Nanobody variants against a DUF433 domain-containing protein

Target, a DUF433 domain-containing protein from Cyanobacteriota: MKQNDDRTFPEITYVRGASGELVPVLRGTRLRVQTVVTAAQKWGFSPIQIATEYDLSEAQVNEVLAFYAAHSQEIDASIAAEQIIEAANV

Starting nanobody, numbered sequentially rather than by an antibody scheme: EVQLVESGGGLVQAGGSLRLSCAASGFTFSKSDMGWYRQAPGKQRVVVASIFKTGRTTYPDSVKGRFTISRDNAKNTVYLQMNSLKPEDTAVYYCAKIMKYDNFKDHWGQGTQVTVSS

The two are predicted to dock like this:
Amino acid sequence: MKQNDDRTFPEITYVRGASGELVPVLRGTRLRVQTVVTAAQKWGFSPIQIATEYDLSEAQVNEVLAFYAAHSQEIDASIAAEQIIEAANV
Amino acid sequence: EVQLVESGGGLVQAGGSLRLSCAASGFTFSKSDMGWYRQAPGKQRVVVASIFKTGRTTYPDSVKGRFTISRDNAKNTVYLQMNSLKPEDTAVYYCAKIMKYDNFKDHWGQGTQVTVSS
């Protein structure tokens, strides 16, 4: 774990993804920030619905969404890269 | 151990319909998220439907409105209803038990072939 322990976002840390890149996740899990953001933005899930479906607290969900607001360029790029792969395989 | 057995694939004309079934065993089905994936020749497996343990569903835009995932917890079975099929839907379809904390699927079946002729 290389980027972690940000006091602003104590529940967020980085882990290595499949290609070796550092990916922000909820600490203690491998649930990616972009997964939660996609649930909110693409699927239209409320924070309560995300908490229920991913077995998280609402505080954890709200922290992920706050982290997104502060790091949106990074997260949006990761989501776009994943969408390009999906489009190529449809 | 986890076992997933897909069935219901076949050859169908464009615009037609198929219903896939997946019989699951070896885990607590009612507490698991399930999904359908497909893999076209020369391409990576991609998700085409997910269903959470609560029954909530998600679909990528490429199939939204045409595909419907459902589950029957009493029968330990997940289904995929595929309507308005297109030649680009031709693929091997896999049922999967989804691990929400990894990059996808960690258990899936042998797959069932769906071929859509133009």
């Amino acid at each position: 774990m290389k980027q972690n322990d940000d006091r602003t976002f104590p529940e967020i840390t980085y882990v290595r993804g499949a290609s070796g890149e550092l990916v922000p996740v909820l600490r203690g899990t491998r649930l990616r920030v972009q997964t939660v953001v996609t649930a909110a933005q693409k699927w239209g899930f409320s924070p309560i619905q995300i908490a229920t479906e991913y077995d998280l607290s609402e505080a954890q969900v709200n922290e992920v969404l706050a982290f997104y607001a502060a790091h949106s360029q990074e997260i949006d790029a990761s989501i776009a890269a994943e969408q390009i792969i999906e489009a190529a395989n449809v | 151990e986890v076992q997933l057995v897909e069935s219901g694939g076949g050859l169908v004309q464009a615009g037609g319909s198929l219903r896939l079934s997946c019989a699951a065993s070896g885990f607590t089905f009612s507490k698991s998220d399930m999904g359908w994936y497909r893999q076209a020749p020369g391409k990576q497996r991609v998700v085409v439907a997910s269903i959470f343990k609560t029954g909530r569903t998600t679909y990528p835009d490429s199939v939204k409105g045409r595909f419907t995932i459902s589950r029957d917890n009493a029968k330990n079975t997940v289904y995929l209803q595929m309507n308005s099929l297109k030649p680009e839907d031709t693929a091997v379809y896999y049922c999967a038990k989804i691990m929400k904390y990894d990059n996808f699927k960690d258990h899936w079946g042998q797959g069932t072939q769906v071929t859509v002729s133009s």

All structures and changes in binding described here are computed predictions, not measurements.

Design 1. When methionine 99 to aspartate is applied in CDR3, predicted binding stays about the same. Neither side chain makes steady contact with the target, which may be why the added charge matters little. The starting design remains the incumbent.

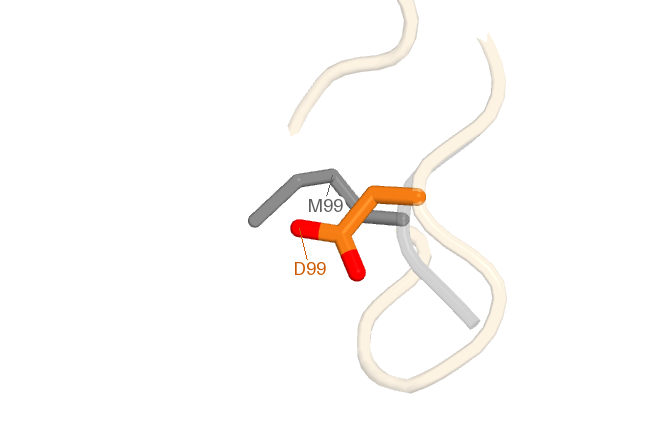
Methionine 99 (gray) to aspartate (orange), with target residues, blue in other close-ups, too distant to be drawn. Only one of the repeated predictions is pictured each time, with dashes for its possible hydrogen bonds; some don't hold up in repeat predictions, and the text doesn't count them.

Design 2. Here is what methionine 99 to aspartate with phenylalanine 104 to arginine does: it raises predicted affinity. The pose shifts, and CDR3's Arg104 grazes target Asn89 where phenylalanine had no steady partner. Asp99 changed little alone, so arginine probably drives the gain, though so faint a contact hardly explains it. Both swaps carry forward.

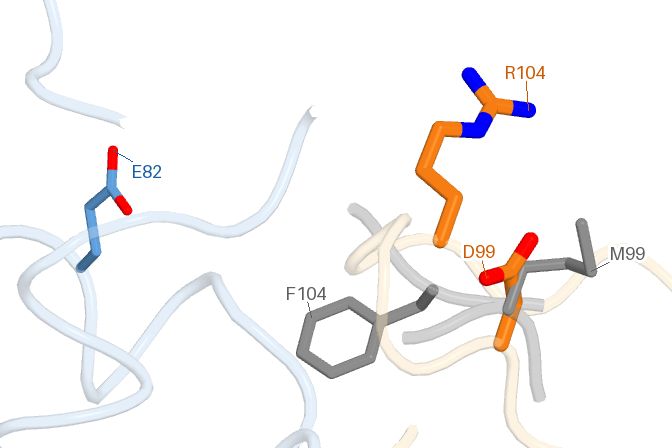
Phenylalanine 104 to arginine and methionine 99 to aspartate, with target Glu82.

Design 3. The variant with threonine 58 to isoleucine and asparagine 103 to serine is expected to bind better. CDR2 position 58 still rests on target Trp43 and Phe45, while CDR3 position 103 gives up faint contacts with target Arg32, Glu86 and Asn89. As the pose shifts, framework Lys43 reaches target Ala88 and Asn89, and binder Tyr101 gains a backbone hydrogen bond with target Leu31. Neither swap is isolated here, and both are kept.

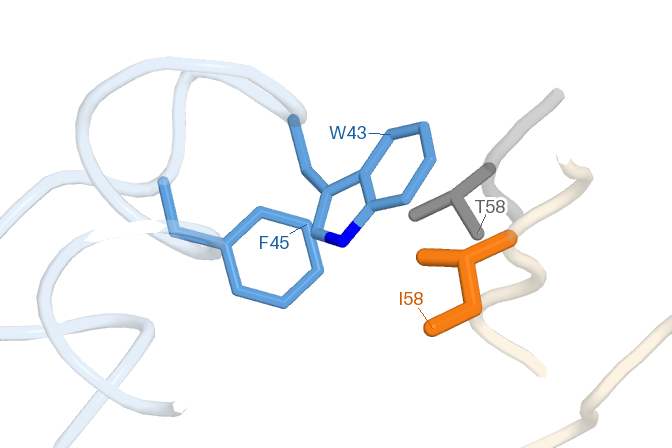
Threonine 58 to isoleucine, with target Trp43 and Phe45.

Design 4. For aspartate 33 to leucine in CDR1, the predicted call is enhanced binding. Aspartate brushes target Glu53, whereas leucine has no steady contact, so the benefit may come from removing a negative charge beside an acidic patch. Binder Lys53 gains a hydrogen bond to the backbone of target Thr52, and binder Lys100 settles against target Asp55, although some other CDR2 packing is lost. This becomes the incumbent.

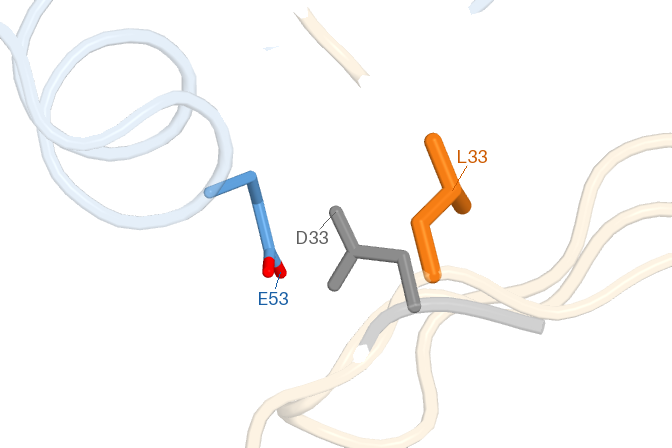
Aspartate 33 to leucine, with target Glu53.

Design 5. Carrying lysine 100 to tyrosine and tyrosine 101 to aspartate, the modelled complex appears less stable than the incumbent. CDR3 position 100 still meets target Tyr54 but loses its salt bridge to target Asp55. Binder Asp101 lies against target Arg30 and Leu31 without the tyrosine's hydrogen bonds. Either loss could contribute, and neither swap is kept.

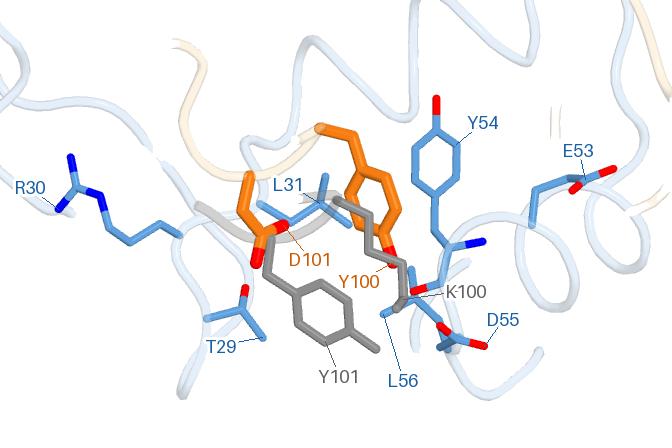
Lysine 100 to tyrosine and tyrosine 101 to aspartate, with target Thr29 to Leu31 and Glu53 to Leu56.

Design 6. When phenylalanine 52 to leucine and arginine 104 to lysine are applied, binding is predicted to weaken greatly. In the incumbent, CDR2's Phe52 sits among target Trp43, Phe45, Glu53 and Tyr54, and binder Arg104 leans on target Arg30. The variant cannot be placed reliably, so its contacts are unknown. The incumbent stands.

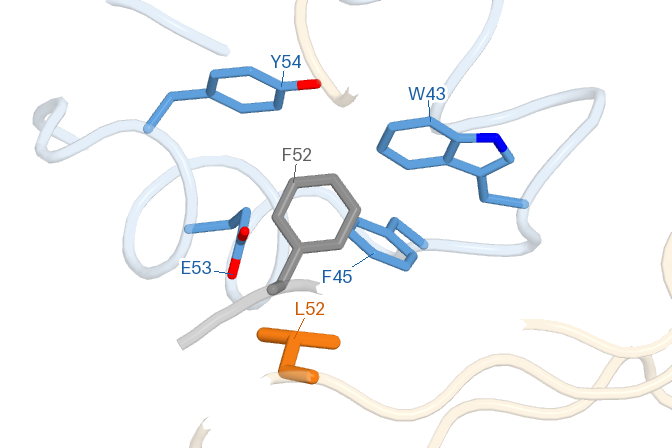
Phenylalanine 52 to leucine, with target Trp43, Phe45, Glu53 and Tyr54.

Design 7. Here is what phenylalanine 52 to valine does: it sharply lowers predicted affinity. No trustworthy pose emerges. A small branched side chain presumably cannot replace a flat ring against this largely aromatic patch, and the swap is dropped.

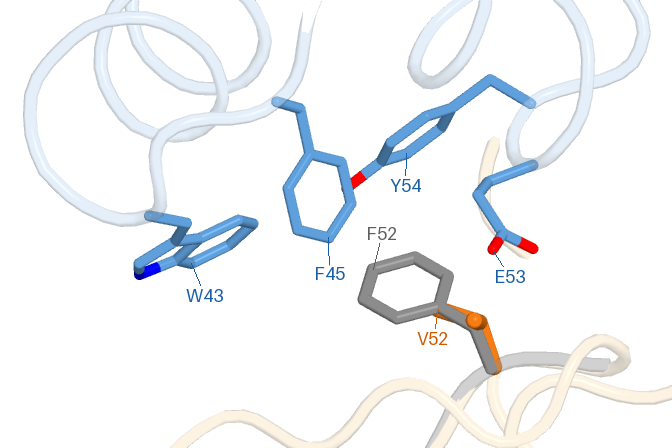
Phenylalanine 52 to valine, overlaid on the incumbent's pose, with target Trp43, Phe45, Glu53 and Tyr54.

Design 8. The threonine 54 to asparagine variant is expected to be far less able to bind. CDR2's Thr54 sits against target Glu53 and hydrogen bonds to it. Asparagine can also donate hydrogen bonds, but its longer reach may not fit, a guess that the uncertain pose cannot confirm. Threonine stays.

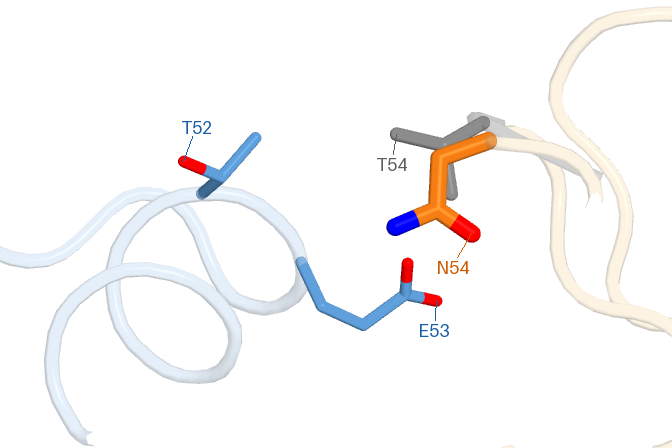
Threonine 54 to asparagine, with target Thr52 and Glu53.

Design 9. For tyrosine 101 to aspartate alone, the predicted call is reduced binding. The tyrosine lies across target Thr29, Leu31, Tyr54 and Leu56, and hydrogen bonds to the target backbone at Arg30, Leu31, Tyr54 and Asp55. Aspartate only skims target Thr29 to Leu31, probably being too short and polar to span both stretches. This swap is therefore harmful even with binder Lys100 intact, and is discarded.

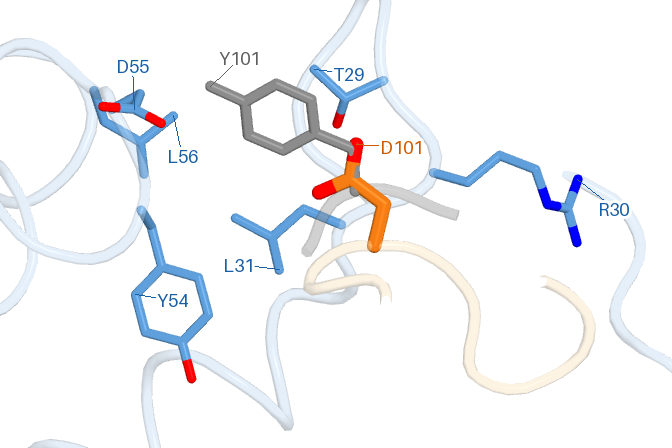
Tyrosine 101 to aspartate, with target Thr29 to Leu31 and Tyr54 to Leu56.

Design 10. Carrying isoleucine 58 to threonine, the modelled complex appears more stable than the incumbent. Both side chains touch target Trp43, so the contacts do not explain the gain. The reversal suggests that Ser103 was the useful swap in design 3, although the binder has since acquired Leu33. The threonine version becomes the incumbent.

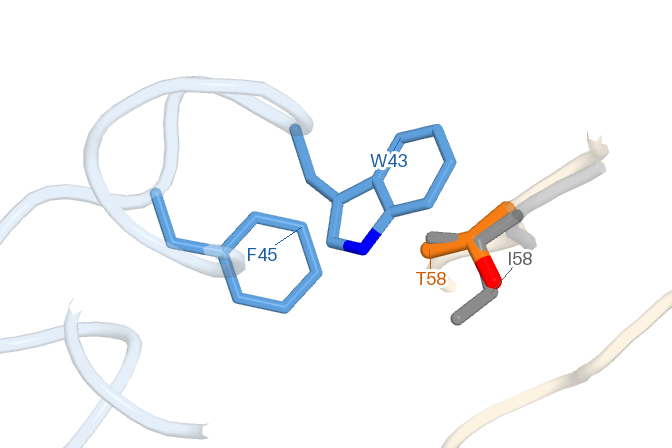
Isoleucine 58 to threonine, with target Trp43 and Phe45.

Design 11. When phenylalanine 52 to tryptophan is applied, binding is expected to weaken severely. The larger ring adds contact with target Trp43, as do binder Val47, Ser50 and Ile98. However, the pose shifts, and framework Lys43 and Gln44 lose their hydrogen bonds to target Ala88 and Asn89. Local packing seems to come at the expense of the wider fit, so phenylalanine stays.

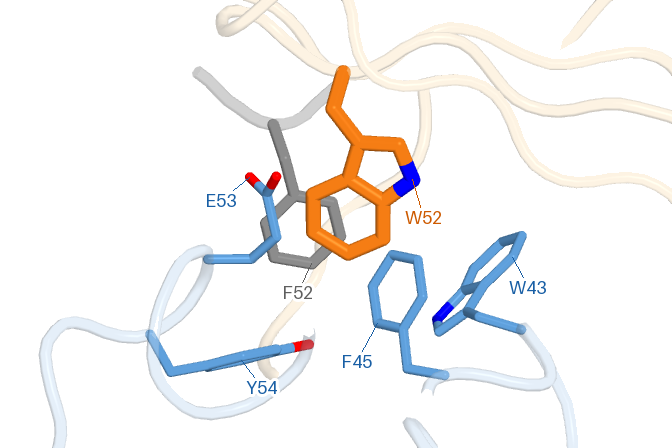
Phenylalanine 52 to tryptophan, with target Trp43, Phe45, Glu53 and Tyr54.

Design 12. Here is what lysine 53 to tyrosine with arginine 104 to phenylalanine does: it greatly lowers predicted affinity. CDR2's Lys53 hydrogen bonds to the backbone of target Thr52 and forms a salt bridge with target Asp55, which tyrosine cannot do. Losing two positive charges may suit this acidic site poorly, but there is no dependable pose, and the swaps' effects cannot be separated. Both are dropped.

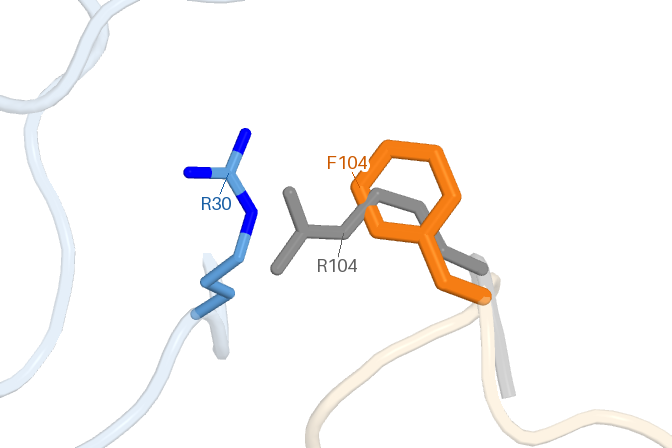
Arginine 104 to phenylalanine, overlaid on the incumbent's pose, with target Arg30.

Design 13. The variant with tyrosine 59 to isoleucine and arginine 104 to tyrosine is expected to bind about as well as the incumbent. CDR2's Ile59 grazes target Trp43, where tyrosine had no steady contact. Binder Tyr104 only brushes target Gly17, Ala18 and Arg30, so lost packing may offset relief from having two arginines side by side. The incumbent is unchanged.

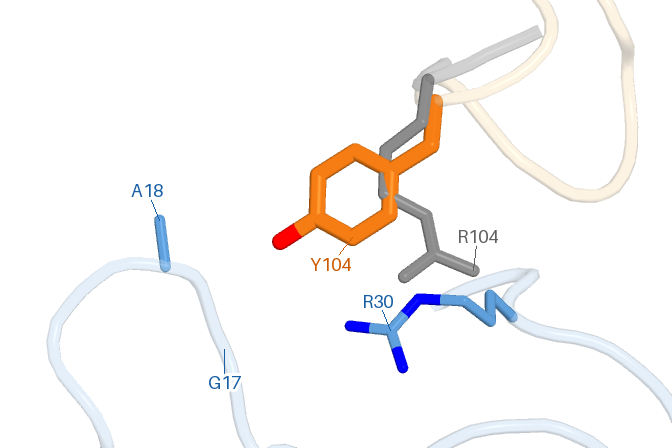
Arginine 104 to tyrosine, with target Gly17, Ala18 and Arg30.

Design 14. For phenylalanine 52 to tyrosine, the predicted call is much weaker binding. The ring keeps its neighbours and gains a hydrogen bond to target Tyr54. Yet binder Arg56 loses its salt bridge to target Glu53, and framework Lys43 releases target Ala88 and Asn89. Accommodating the hydroxyl may cost more than its bond returns, and the swap is dropped.

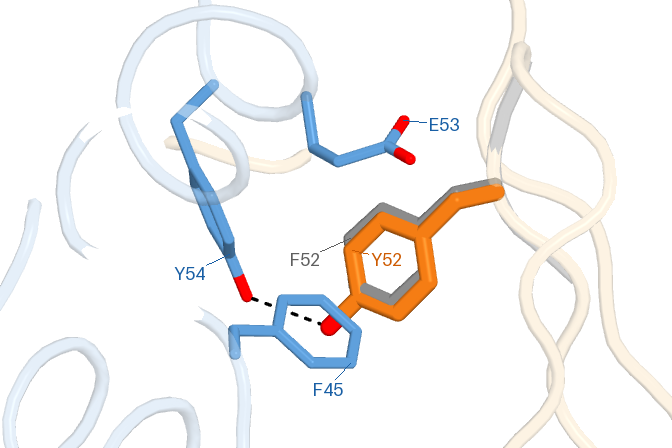
Phenylalanine 52 to tyrosine, with target Phe45, Glu53 and Tyr54.

Design 15. Carrying arginine 56 to leucine in CDR2, the modelled complex appears less stable than the incumbent. Leucine preserves packing against target Phe45 and Gln49 and touches target Glu53, but cannot pair with its charge. The missing salt bridge is the likely cost, and arginine stays.

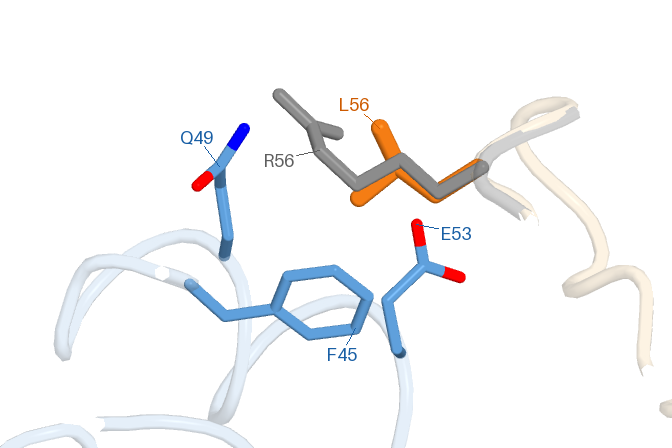
Arginine 56 to leucine, with target Phe45, Gln49 and Glu53.

Design 16. When threonine 58 to phenylalanine is applied, binding is predicted to weaken greatly. Threonine fits against target Trp43, while the variant finds no convincing pose. Since isoleucine also trails threonine in design 10, this position may tolerate little extra hydrophobic bulk. The swap is not kept.

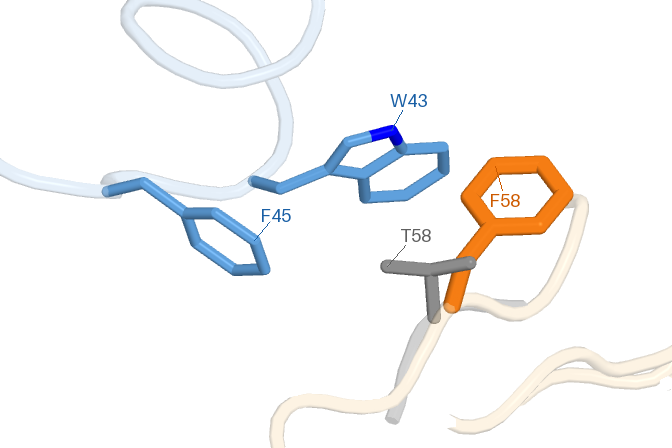
Threonine 58 to phenylalanine, overlaid on the incumbent's pose, with target Trp43 and Phe45.

Design 10 is the best overall, with a confidently modelled interface and far better predicted binding than the start. It carries aspartate 33 to leucine, methionine 99 to aspartate, asparagine 103 to serine and phenylalanine 104 to arginine.

Final sequence: EVQLVESGGGLVQAGGSLRLSCAASGFTFSKSLMGWYRQAPGKQRVVVASIFKTGRTTYPDSVKGRFTISRDNAKNTVYLQMNSLKPEDTAVYYCAKIDKYDSRKDHWGQGTQVTVSS

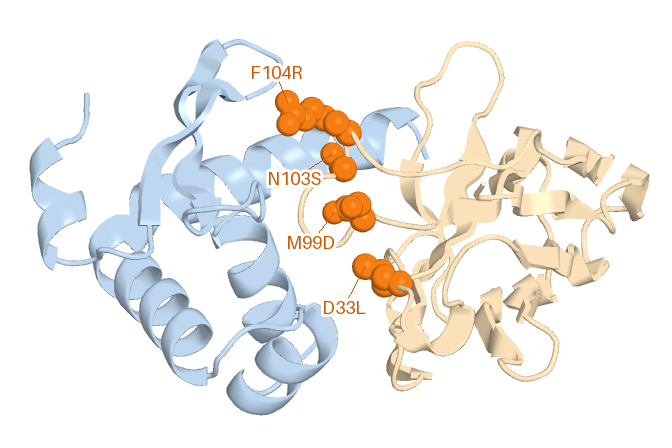
The final complex, with the target pale blue, the binder pale orange and side chains that differ from the start as orange spheres.

The predictions favor a binder that meets target Phe45 and Tyr54 with phenylalanine at 52, and offers compact threonines at 54 and 58 to target Glu53 and Trp43. They favor positive side chains at binder positions 53, 56 and 100 facing target Glu53 and Asp55, although only 56 is tested alone. Binder Tyr101 spans two target loop segments, while framework Lys43 and Gln44 hold target Ala88 and Asn89. Arginine appears preferable to phenylalanine at binder position 104, where tyrosine may also serve. The predictions disfavor aspartate at binder positions 33 and 101, smaller, larger or hydroxylated replacements at 52, and bulkier side chains at 54 and 58.